Mutations in a nanobody designed against a DUF6233 protein

The target is a DUF6233 domain-containing protein from Streptomyces.

Target sequence: MLEIHAQEQARRERARAEMAFKIQPQRSSSTALLHRGGCSTYPDQVGLISREGAMVALAEPGIEPCEVCRPQTGLLG

Starting nanobody sequence, numbered sequentially rather than by an antibody scheme: DVQLVESGGGLVQPGGSLRLSCAASGFTSSIYTMGWFRQAPGKEREFIGAISLRFGLTYYAVSEKGRFTISRDNSKNTLYLQMNSLRPEDTAVYYCAASRRRLPNIYDPESYDYWGQGTLVTVSS

Predicted complex (target, then binder):
Amino acid sequence: MLEIHAQEQARRERARAEMAFKIQPQRSSSTALLHRGGCSTYPDQVGLISREGAMVALAEPGIEPCEVCRPQTGLLG
Amino acid sequence: DVQLVESGGGLVQPGGSLRLSCAASGFTSSIYTMGWFRQAPGKEREFIGAISLRFGLTYYAVSEKGRFTISRDNSKNTLYLQMNSLRPEDTAVYYCAASRRRLPNIYDPESYDYWGQGTLVTVSS
């Protein structure tokens, strides 16, 4: 029970991580924010990118990681 | 060094549809964001939507949810705005805009480097 569920959960979490990032353009700032897909401060499922796309986005000078969901901890670790 | 030309505007009845085109020419390889704005008489330019060419992401104003669709034809450097369920409040001059930045503040007209001349859309019975 636990071993099979843990493997399936880990596989699903990895797949989610690869699809579960969002780029939010901001109305009051010249920078956009990168979020995890489940971030409560940007609940819309708009601007969805893969984990690889999120790593590219963090290298862009106009994109900053969201301080609430801290997506960089899942990308750099 | 980049020119944008809008077309497809005209008179349409309420409930109707129009497809606007924005043909881009010149140094278009330097463009990473394109957007649509409109300006009704006596109002400031209003954001409709934008596409980030770098990330392939499309964003829309909340007010236009579900009625307007932005698409693009890479082979012709043409951006489209499909407008459905048109209402008299949609009457405006529609502008295409482009930015050299990959993800500027897409909502702010001042973030865009190039602008077309506009195409008039009139929604009236």
């Amino acid at each position: 029970m636990l071993e099979i569920h843990a493997q399936e959960q880990a596989r699903r979490e990895r797949a989610r991580a690869e699809m579960a990032f969002k780029i939010q353009p901001q109305r009051s700032s010249s920078t956009a924010l990168l979020h995890r897909g489940g971030c409560s401060t940007y609940p819309d499922q708009v601007g969805l990118i893969s984990r690889e796309g999120a790593m590219v986005a963090l290298a862009e000078p106009g994109i900053e990681p969201c301080e609430v969901c801290r997506p960089q901890t899942g990308l750099l670790g | 060094d980049v020119q944008l030309v809008e077309s497809g505007g005209g008179l349409v009845q309420p409930g109707g549809s129009l497809r606007l085109s924005c043909a881009a020419s010149g140094f278009t390889s330097s463009i990473y964001t394109m957007g649509w704005f409109r300006q009704a008489p006596g109002k400031e330019r209003e954001f409709i939507g934008a596409i980030s060419l770098r990330f392939g992401l499309t964003y829309y104003a909340v007010s236009e949810k579900g009625r307007f669709t932005i698409s693009r034809d890479n082979s012709k450097n043409t951006l489209y705005l499909q407008m459905n369920s048109l209402r008299p409040e949609d009457t405006a001059v529609y502008y295409c805009a482009a930015s050299r930045r990959r993800l500027p503040n897409i909502y702010d007209p001042e973030s865009y480097d190039y602008w077309g001349q506009g195409t008039l859309v009139t929604v009236s019975s």

Every structure and effect described here is a computer prediction, not a measurement.

1. Does mutating the binder's Tyr59 to Ser affect how it binds the target? It seems to: predicted binding weakens sharply. In the starting design, this CDR2 tyrosine hydrogen-bonds to the backbone of target Ile23 and rests against Pro25, Val46 and Gly47. Serine keeps a hydroxyl but probably lacks the reach to do either job, and the variant cannot be placed reliably on the target. The starting design remains the parent sequence, which changes only when a variant improves on it.

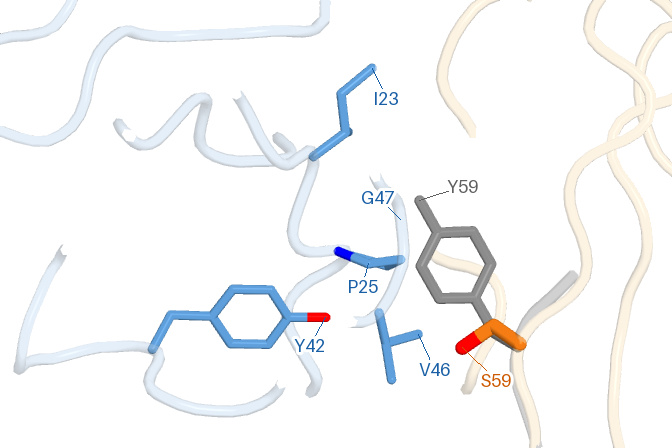
Tyr59 to Ser, overlaid on the parent's pose near target Ile23, Pro25, Val46 and Gly47, with the old side chain gray, the new one orange and target residues blue. Dashes in these pictures mark polar contacts in a single prediction; the text goes by what most predictions agree on, which may be fewer bonds.

2. Do the binder mutations Phe55 to Gly, Leu57 to Ala and Tyr107 to Leu together improve complementarity with the target? No, predicted binding is far worse. In the parent sequence, Phe55 touches target Ile23, Ala57 and Ile63, Leu57 touches target Ile23, Gly47 and Ile49, and Tyr107 lies along target Pro25 through Arg27. All three side chains shrink and no dependable binding mode emerges, but this variant cannot apportion the blame.

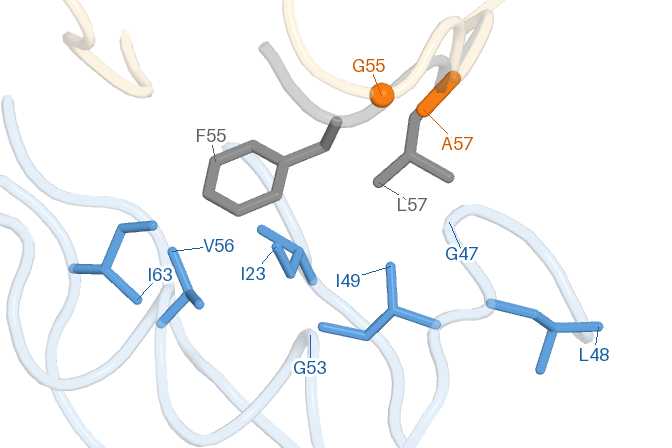
Phe55 to Gly and Leu57 to Ala, overlaid on the parent's pose near target Ile23, Gly47, Ile49 and Ile63.

3. Is the interaction likely to be reinforced by mutating only the binder's Tyr107 to Leu? No, it is predicted to be severely undermined. The flat CDR3 ring covers target Pro25, Gln26 and Arg27, whereas with leucine the binder's position becomes uncertain. A smaller, branched side chain is probably a poor substitute along this loop.

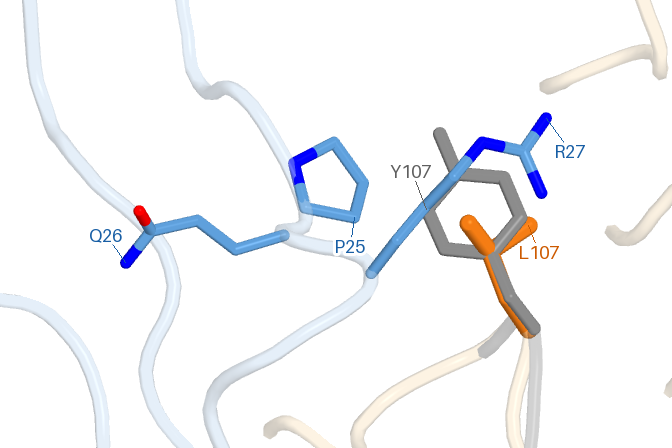
Tyr107 to Leu, overlaid on the parent's pose beside target Pro25, Gln26 and Arg27.

4. Could you say whether the binder attaches better after mutating its Ile106 to Phe? No, it is predicted to attach far less well. Ile106, in CDR3, sits against target Pro25. Phenylalanine is also hydrophobic but may be too bulky here, although the variant gives no trustworthy complex in which to check this.

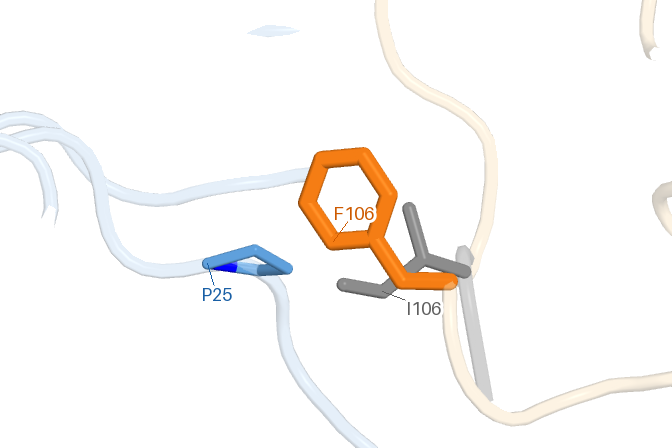
Ile106 to Phe, overlaid on the parent's pose beside target Pro25.

5. Is combining Tyr32 to Lys, Arg54 to Val and Gly56 to Asp in the binder harmful or helpful? Helpful, according to the prediction. Arg54 in CDR2 gives up a salt bridge with target Glu60, and valine makes no lasting contact in its place. Binder positions 32 (CDR1) and 56 (CDR2) have no stable contact before or after. The contacts do not explain the gain, and no single mutation can be credited. All three enter the parent sequence.

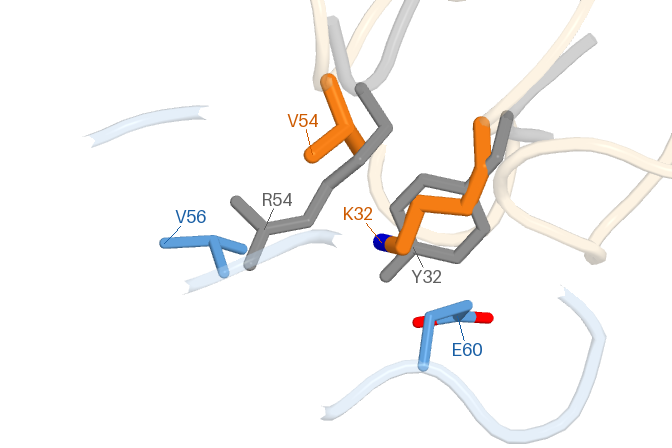
Arg54 to Val and Tyr32 to Lys, with target Val56 and Glu60.

6. Is mutating the binder's Ile106 to Leu good or bad news for binding? Bad news: predicted binding suffers. Leucine still touches target Pro25, and binder Phe55 even adds a contact with target Val56, so no lost contact accounts for the drop. The two isomers branch at different carbons, which suggests that exact shape matters here.

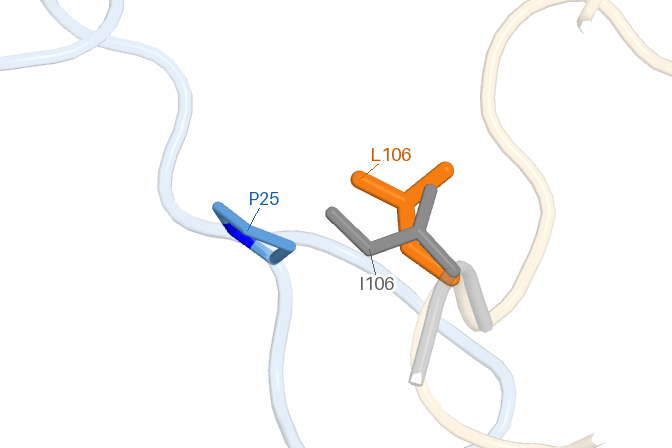
Ile106 to Leu beside target Pro25.

7. Does the binder mutation Ile106 to Phe affect binding when made in the current parent sequence? It seems to: predicted binding weakens. The ring keeps the contact with target Pro25, but packing shifts elsewhere. Binder Phe55 trades target Ile23 and Ile63 for Ile49 and Gly53, while binder Leu103 trades target Ala32 for Ala57. The larger residue may change how the whole binder sits.

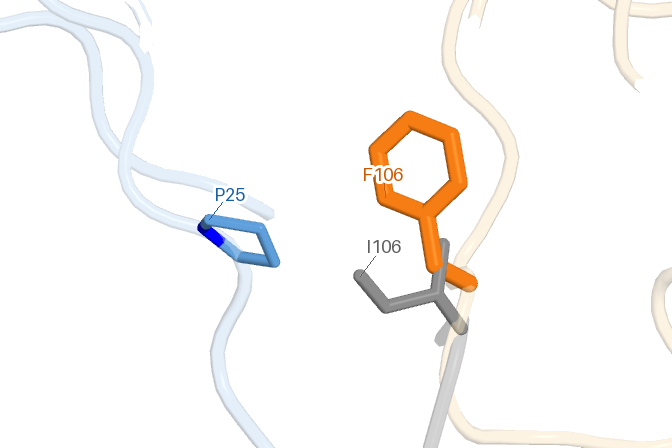
Ile106 to Phe beside target Pro25.

8. Does mutating the binder's Leu103 to Met improve complementarity at the interface? Yes, predicted binding improves. Leucine at this CDR3 position touches target Ile23 and Ala32, while methionine touches Ile23 and Ile63. Its longer, unbranched and flexible side chain may settle more comfortably among these nonpolar strand residues. Met103 joins the parent sequence.

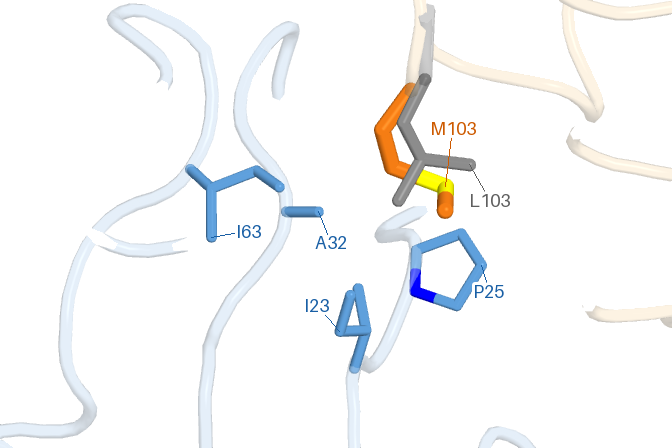
Leu103 to Met among target Ile23, Pro25, Ala32 and Ile63.

9. Is the interaction likely to be reinforced by the binder mutation Asn105 to Arg? No, the prediction is that it is undermined. Asn105, in CDR3, hydrogen-bonds to the backbone of target Gln26, Arg27 and Ser29. Arginine loses these bonds and leans on target Ser30 instead. A short amide, able both to donate and to accept hydrogen bonds, seems better matched to this loop.

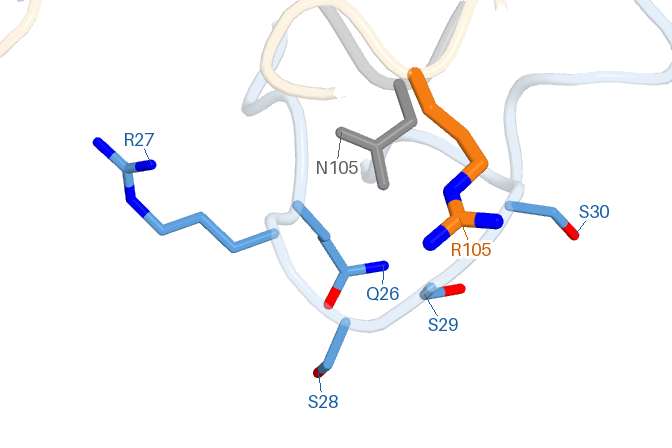
Asn105 to Arg along target Gln26 through Ser30.

10. Could you say whether the binder attaches better after mutating its Tyr59 to Lys? No, it is expected to attach much less well. Tyrosine bonds to the backbone of target Ile23 and covers Pro25, Val46 and Gly47, while the lysine variant finds no convincing placement. Lysine has length and can donate hydrogen bonds, but a flexible, charged chain probably suits this largely nonpolar patch poorly.

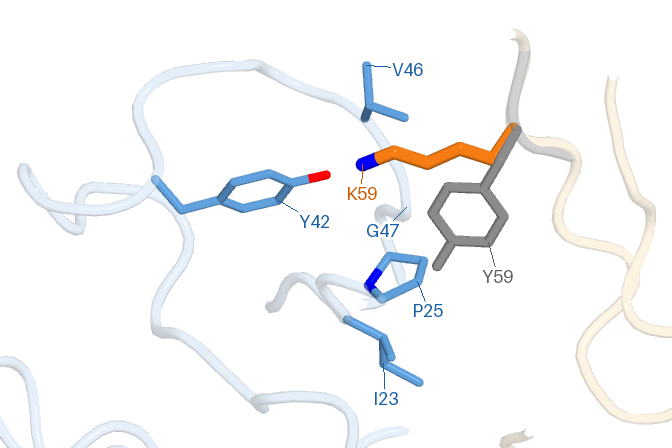
Tyr59 to Lys, overlaid on the parent's pose near target Ile23, Pro25, Val46 and Gly47.

11. Is the binder mutation Tyr59 to Ile harmful or helpful? Very harmful, as modelled. Again the complex is too uncertain to read new contacts from. Isoleucine has neither a broad ring nor a polar group to offer the backbone of target Ile23, so hydrophobicity alone appears insufficient at this position.

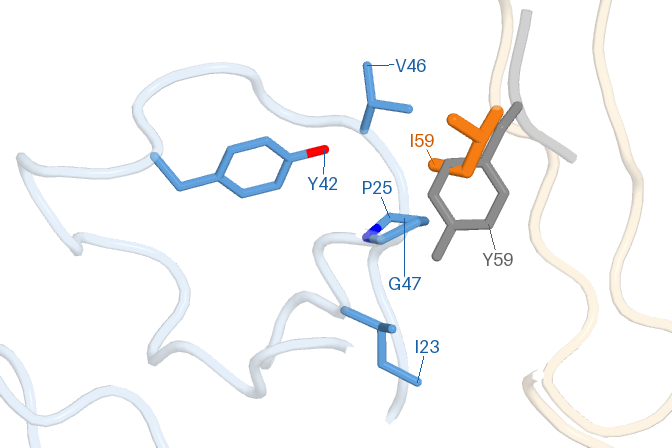
Tyr59 to Ile near target Ile23, Pro25, Val46 and Gly47.

12. Is mutating the binder's Arg102 to Ala good or bad news for binding? Good news: predicted binding rises greatly. Arg102, in CDR3, lies against target Glu60 and forms a salt bridge with it. Alanine still touches Glu60, and the salt bridge passes to binder Lys32. Binder Met103 also gains contacts with target Pro25 and Ala32. Removing the long arginine plausibly makes room for the lysine and lets CDR3 fit more closely. Ala102 is carried into the parent sequence.

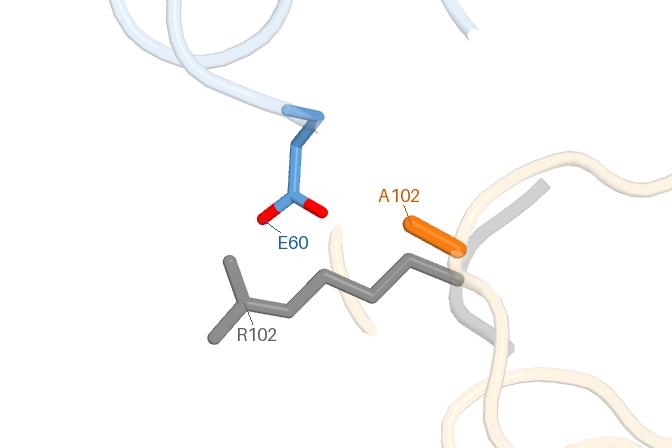
Arg102 to Ala beside target Glu60.

13. Does mutating the binder's Phe55 to Arg affect how it binds the target? It seems to: computed binding falls steeply. This CDR2 ring occupies a hydrophobic patch formed by target Ile23 and Ile63, in strands, and Val56 and Ala57, in a helix. With arginine no reliable complex is found, probably because burying a charge among these side chains is costly.

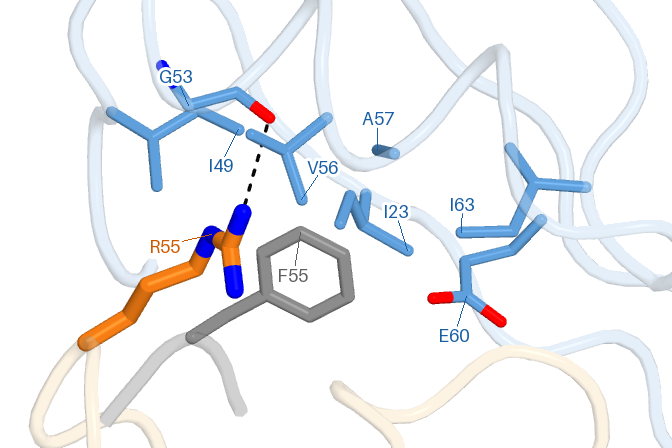
Phe55 to Arg among target Ile23, Val56, Ala57 and Ile63.

14. Does the binder mutation Asn105 to Tyr improve complementarity with the target? No, predicted binding worsens. Tyrosine keeps the packing and backbone hydrogen bond with target Arg27 and also touches Ser29 and Ser30, but loses the bond to the Gln26 backbone. Binder Phe55 gains target Ile49, yet binder Lys32 loses its salt bridge and Met103 parts from target Pro25 and Ala32. The added bulk seems to buy local contact at the expense of the wider fit.

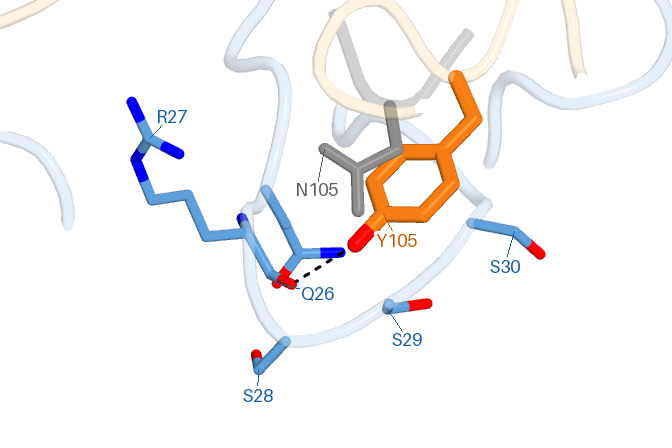
Asn105 to Tyr along target Gln26 through Ser30.

15. With Ala102 now in the binder, is the interaction likely to be reinforced by Asn105 to Arg? No, it is again predicted to be undermined. Arginine exchanges the backbone bonds to target Gln26 and Arg27 for a contact with Ser30. Although binder Phe55 picks up target Ile49, binder Lys32 loses target Glu60 and binder Met103 loses target Pro25. The preference for asparagine holds in both backgrounds.

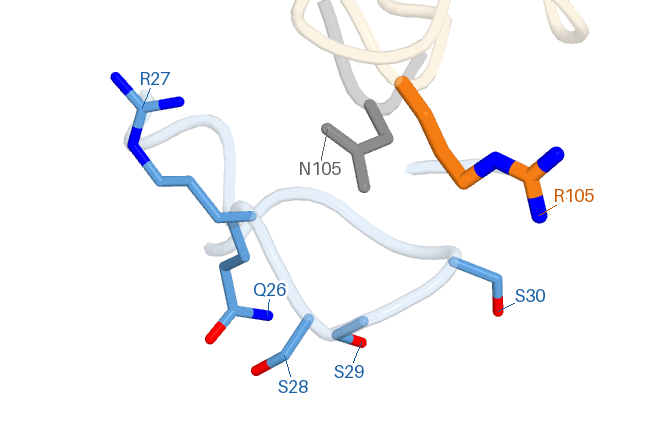
Asn105 to Arg beside target Gln26, Arg27, Ser28, Ser29 and Ser30.

16. Could you say whether the binder attaches better after mutating its Tyr59 to Glu? No, modelled attachment is far poorer. Glutamate holds none of tyrosine's contacts with target Ile23, Pro25, Val46 and Gly47, presumably because its carboxylate prefers water to this surface. Binder Asn105 also loses its bond to target Gln26 and its packing against Arg27, and a new contact between binder Phe55 and target Ile49 does not compensate.

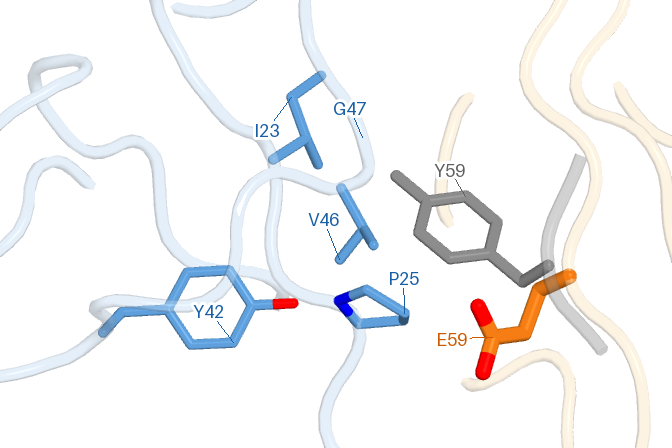
Tyr59 to Glu near target Ile23, Pro25, Val46 and Gly47.

17. Is the binder mutation Tyr59 to Thr harmful or helpful? Strongly harmful, in the prediction. Threonine only grazes target Pro25 and makes no bond to Ile23. Target Ile49 gains binder Phe55 but loses Leu57, and binder Asn105 again gives up its bond to target Gln26 and its packing against Arg27. As with serine, a hydroxyl on a short side chain seems unable to span the gap.

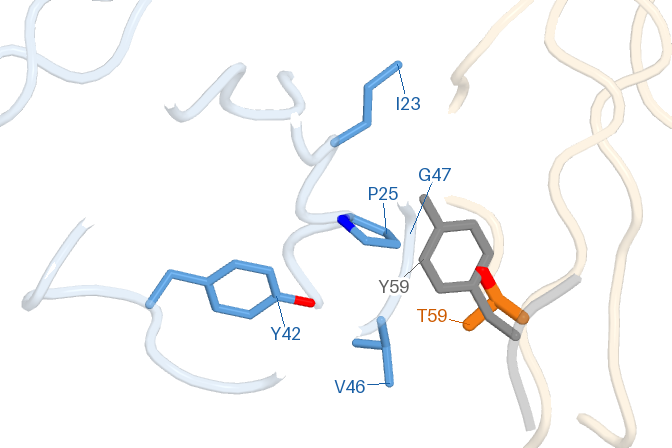
Tyr59 to Thr near target Ile23, Pro25, Val46 and Gly47.

18. Are Phe55 to Trp, Tyr59 to His and Met103 to Tyr, made together in the binder, good or bad news? Bad news: predicted binding suffers heavily. Trp55 keeps phenylalanine's partners and adds target Ile49 and Gly53, including a hydrogen bond to the Gly53 backbone. However, His59 retains only target Pro25, Tyr103 loses that same proline, and binder Asn105 loosens its hold on target Gln26 and Arg27. Earlier variants make the loss of Tyr59 a likely contributor, but the three effects are not separated.

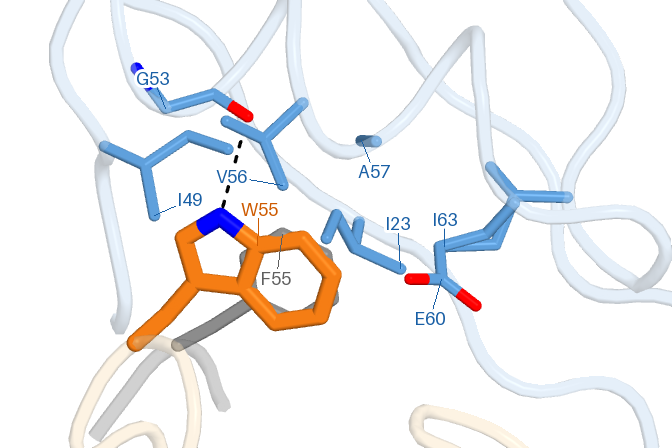
Phe55 to Trp among target Ile23, Ile49, Gly53, Val56, Ala57 and Ile63.

19. Do the binder mutations Lys32 to Tyr, Arg101 to Pro and Met103 to Leu together affect binding? They seem to: predicted binding weakens greatly. Tyr32 cannot form the salt bridge with target Glu60, and binder Ala102 loses touch with that residue too. Leu103 keeps target Ile23 but not Pro25, Ala32 or Ile63. Arg101, in CDR3, only brushes target Ser30, Pro61 and Gly62; proline makes no lasting contact and could also constrain the loop. Any of these changes may contribute.

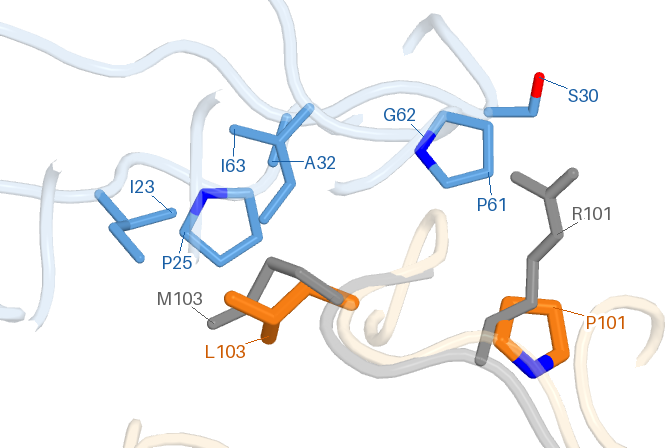
Met103 to Leu and Arg101 to Pro, with target Ile23, Pro25, Ser30, Ala32, Pro61, Gly62 and Ile63.

The best design in the series is variant 12, which carries Tyr32 to Lys, Arg54 to Val, Gly56 to Asp, Arg102 to Ala and Leu103 to Met. It is predicted to bind far better than the starting design, and its interface is modelled with confidence.

Final sequence: DVQLVESGGGLVQPGGSLRLSCAASGFTSSIKTMGWFRQAPGKEREFIGAISLVFDLTYYAVSEKGRFTISRDNSKNTLYLQMNSLRPEDTAVYYCAASRRAMPNIYDPESYDYWGQGTLVTVSS

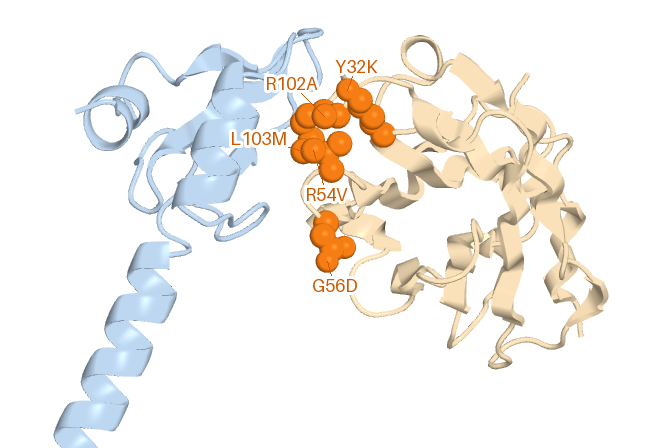
The whole final complex, with the target pale blue, the binder pale orange and the side chains that differ from the start as orange spheres.

Against this target, the predictions favor a binder that covers the nonpolar surface around target Ile23 and Pro25. In CDR2, that means Tyr59, which combines ring packing with a hydrogen bond to the target backbone, and a hydrophobic ring such as Phe55. Leu57 packs alongside them, though it is never varied alone. In CDR3, they favor flexible, nonpolar Met103, with compact Ile106 and aromatic Tyr107 against target Pro25.

For polar contacts, the predictions favor the short amide of binder Asn105 against the backbone of target Gln26 and Arg27, and a small Ala102 with positively charged Lys32 at target Glu60. Binder Val54 and Asp56 make no stable contact, and their separate value is unknown. The predictions disfavor every tested replacement of the binder's Tyr59, as well as arginine at 55, leucine at 107, arginine or tyrosine at 105, and leucine or phenylalanine at 106. With Lys32 present, they also disfavor arginine at 102, even though it makes a salt bridge of its own.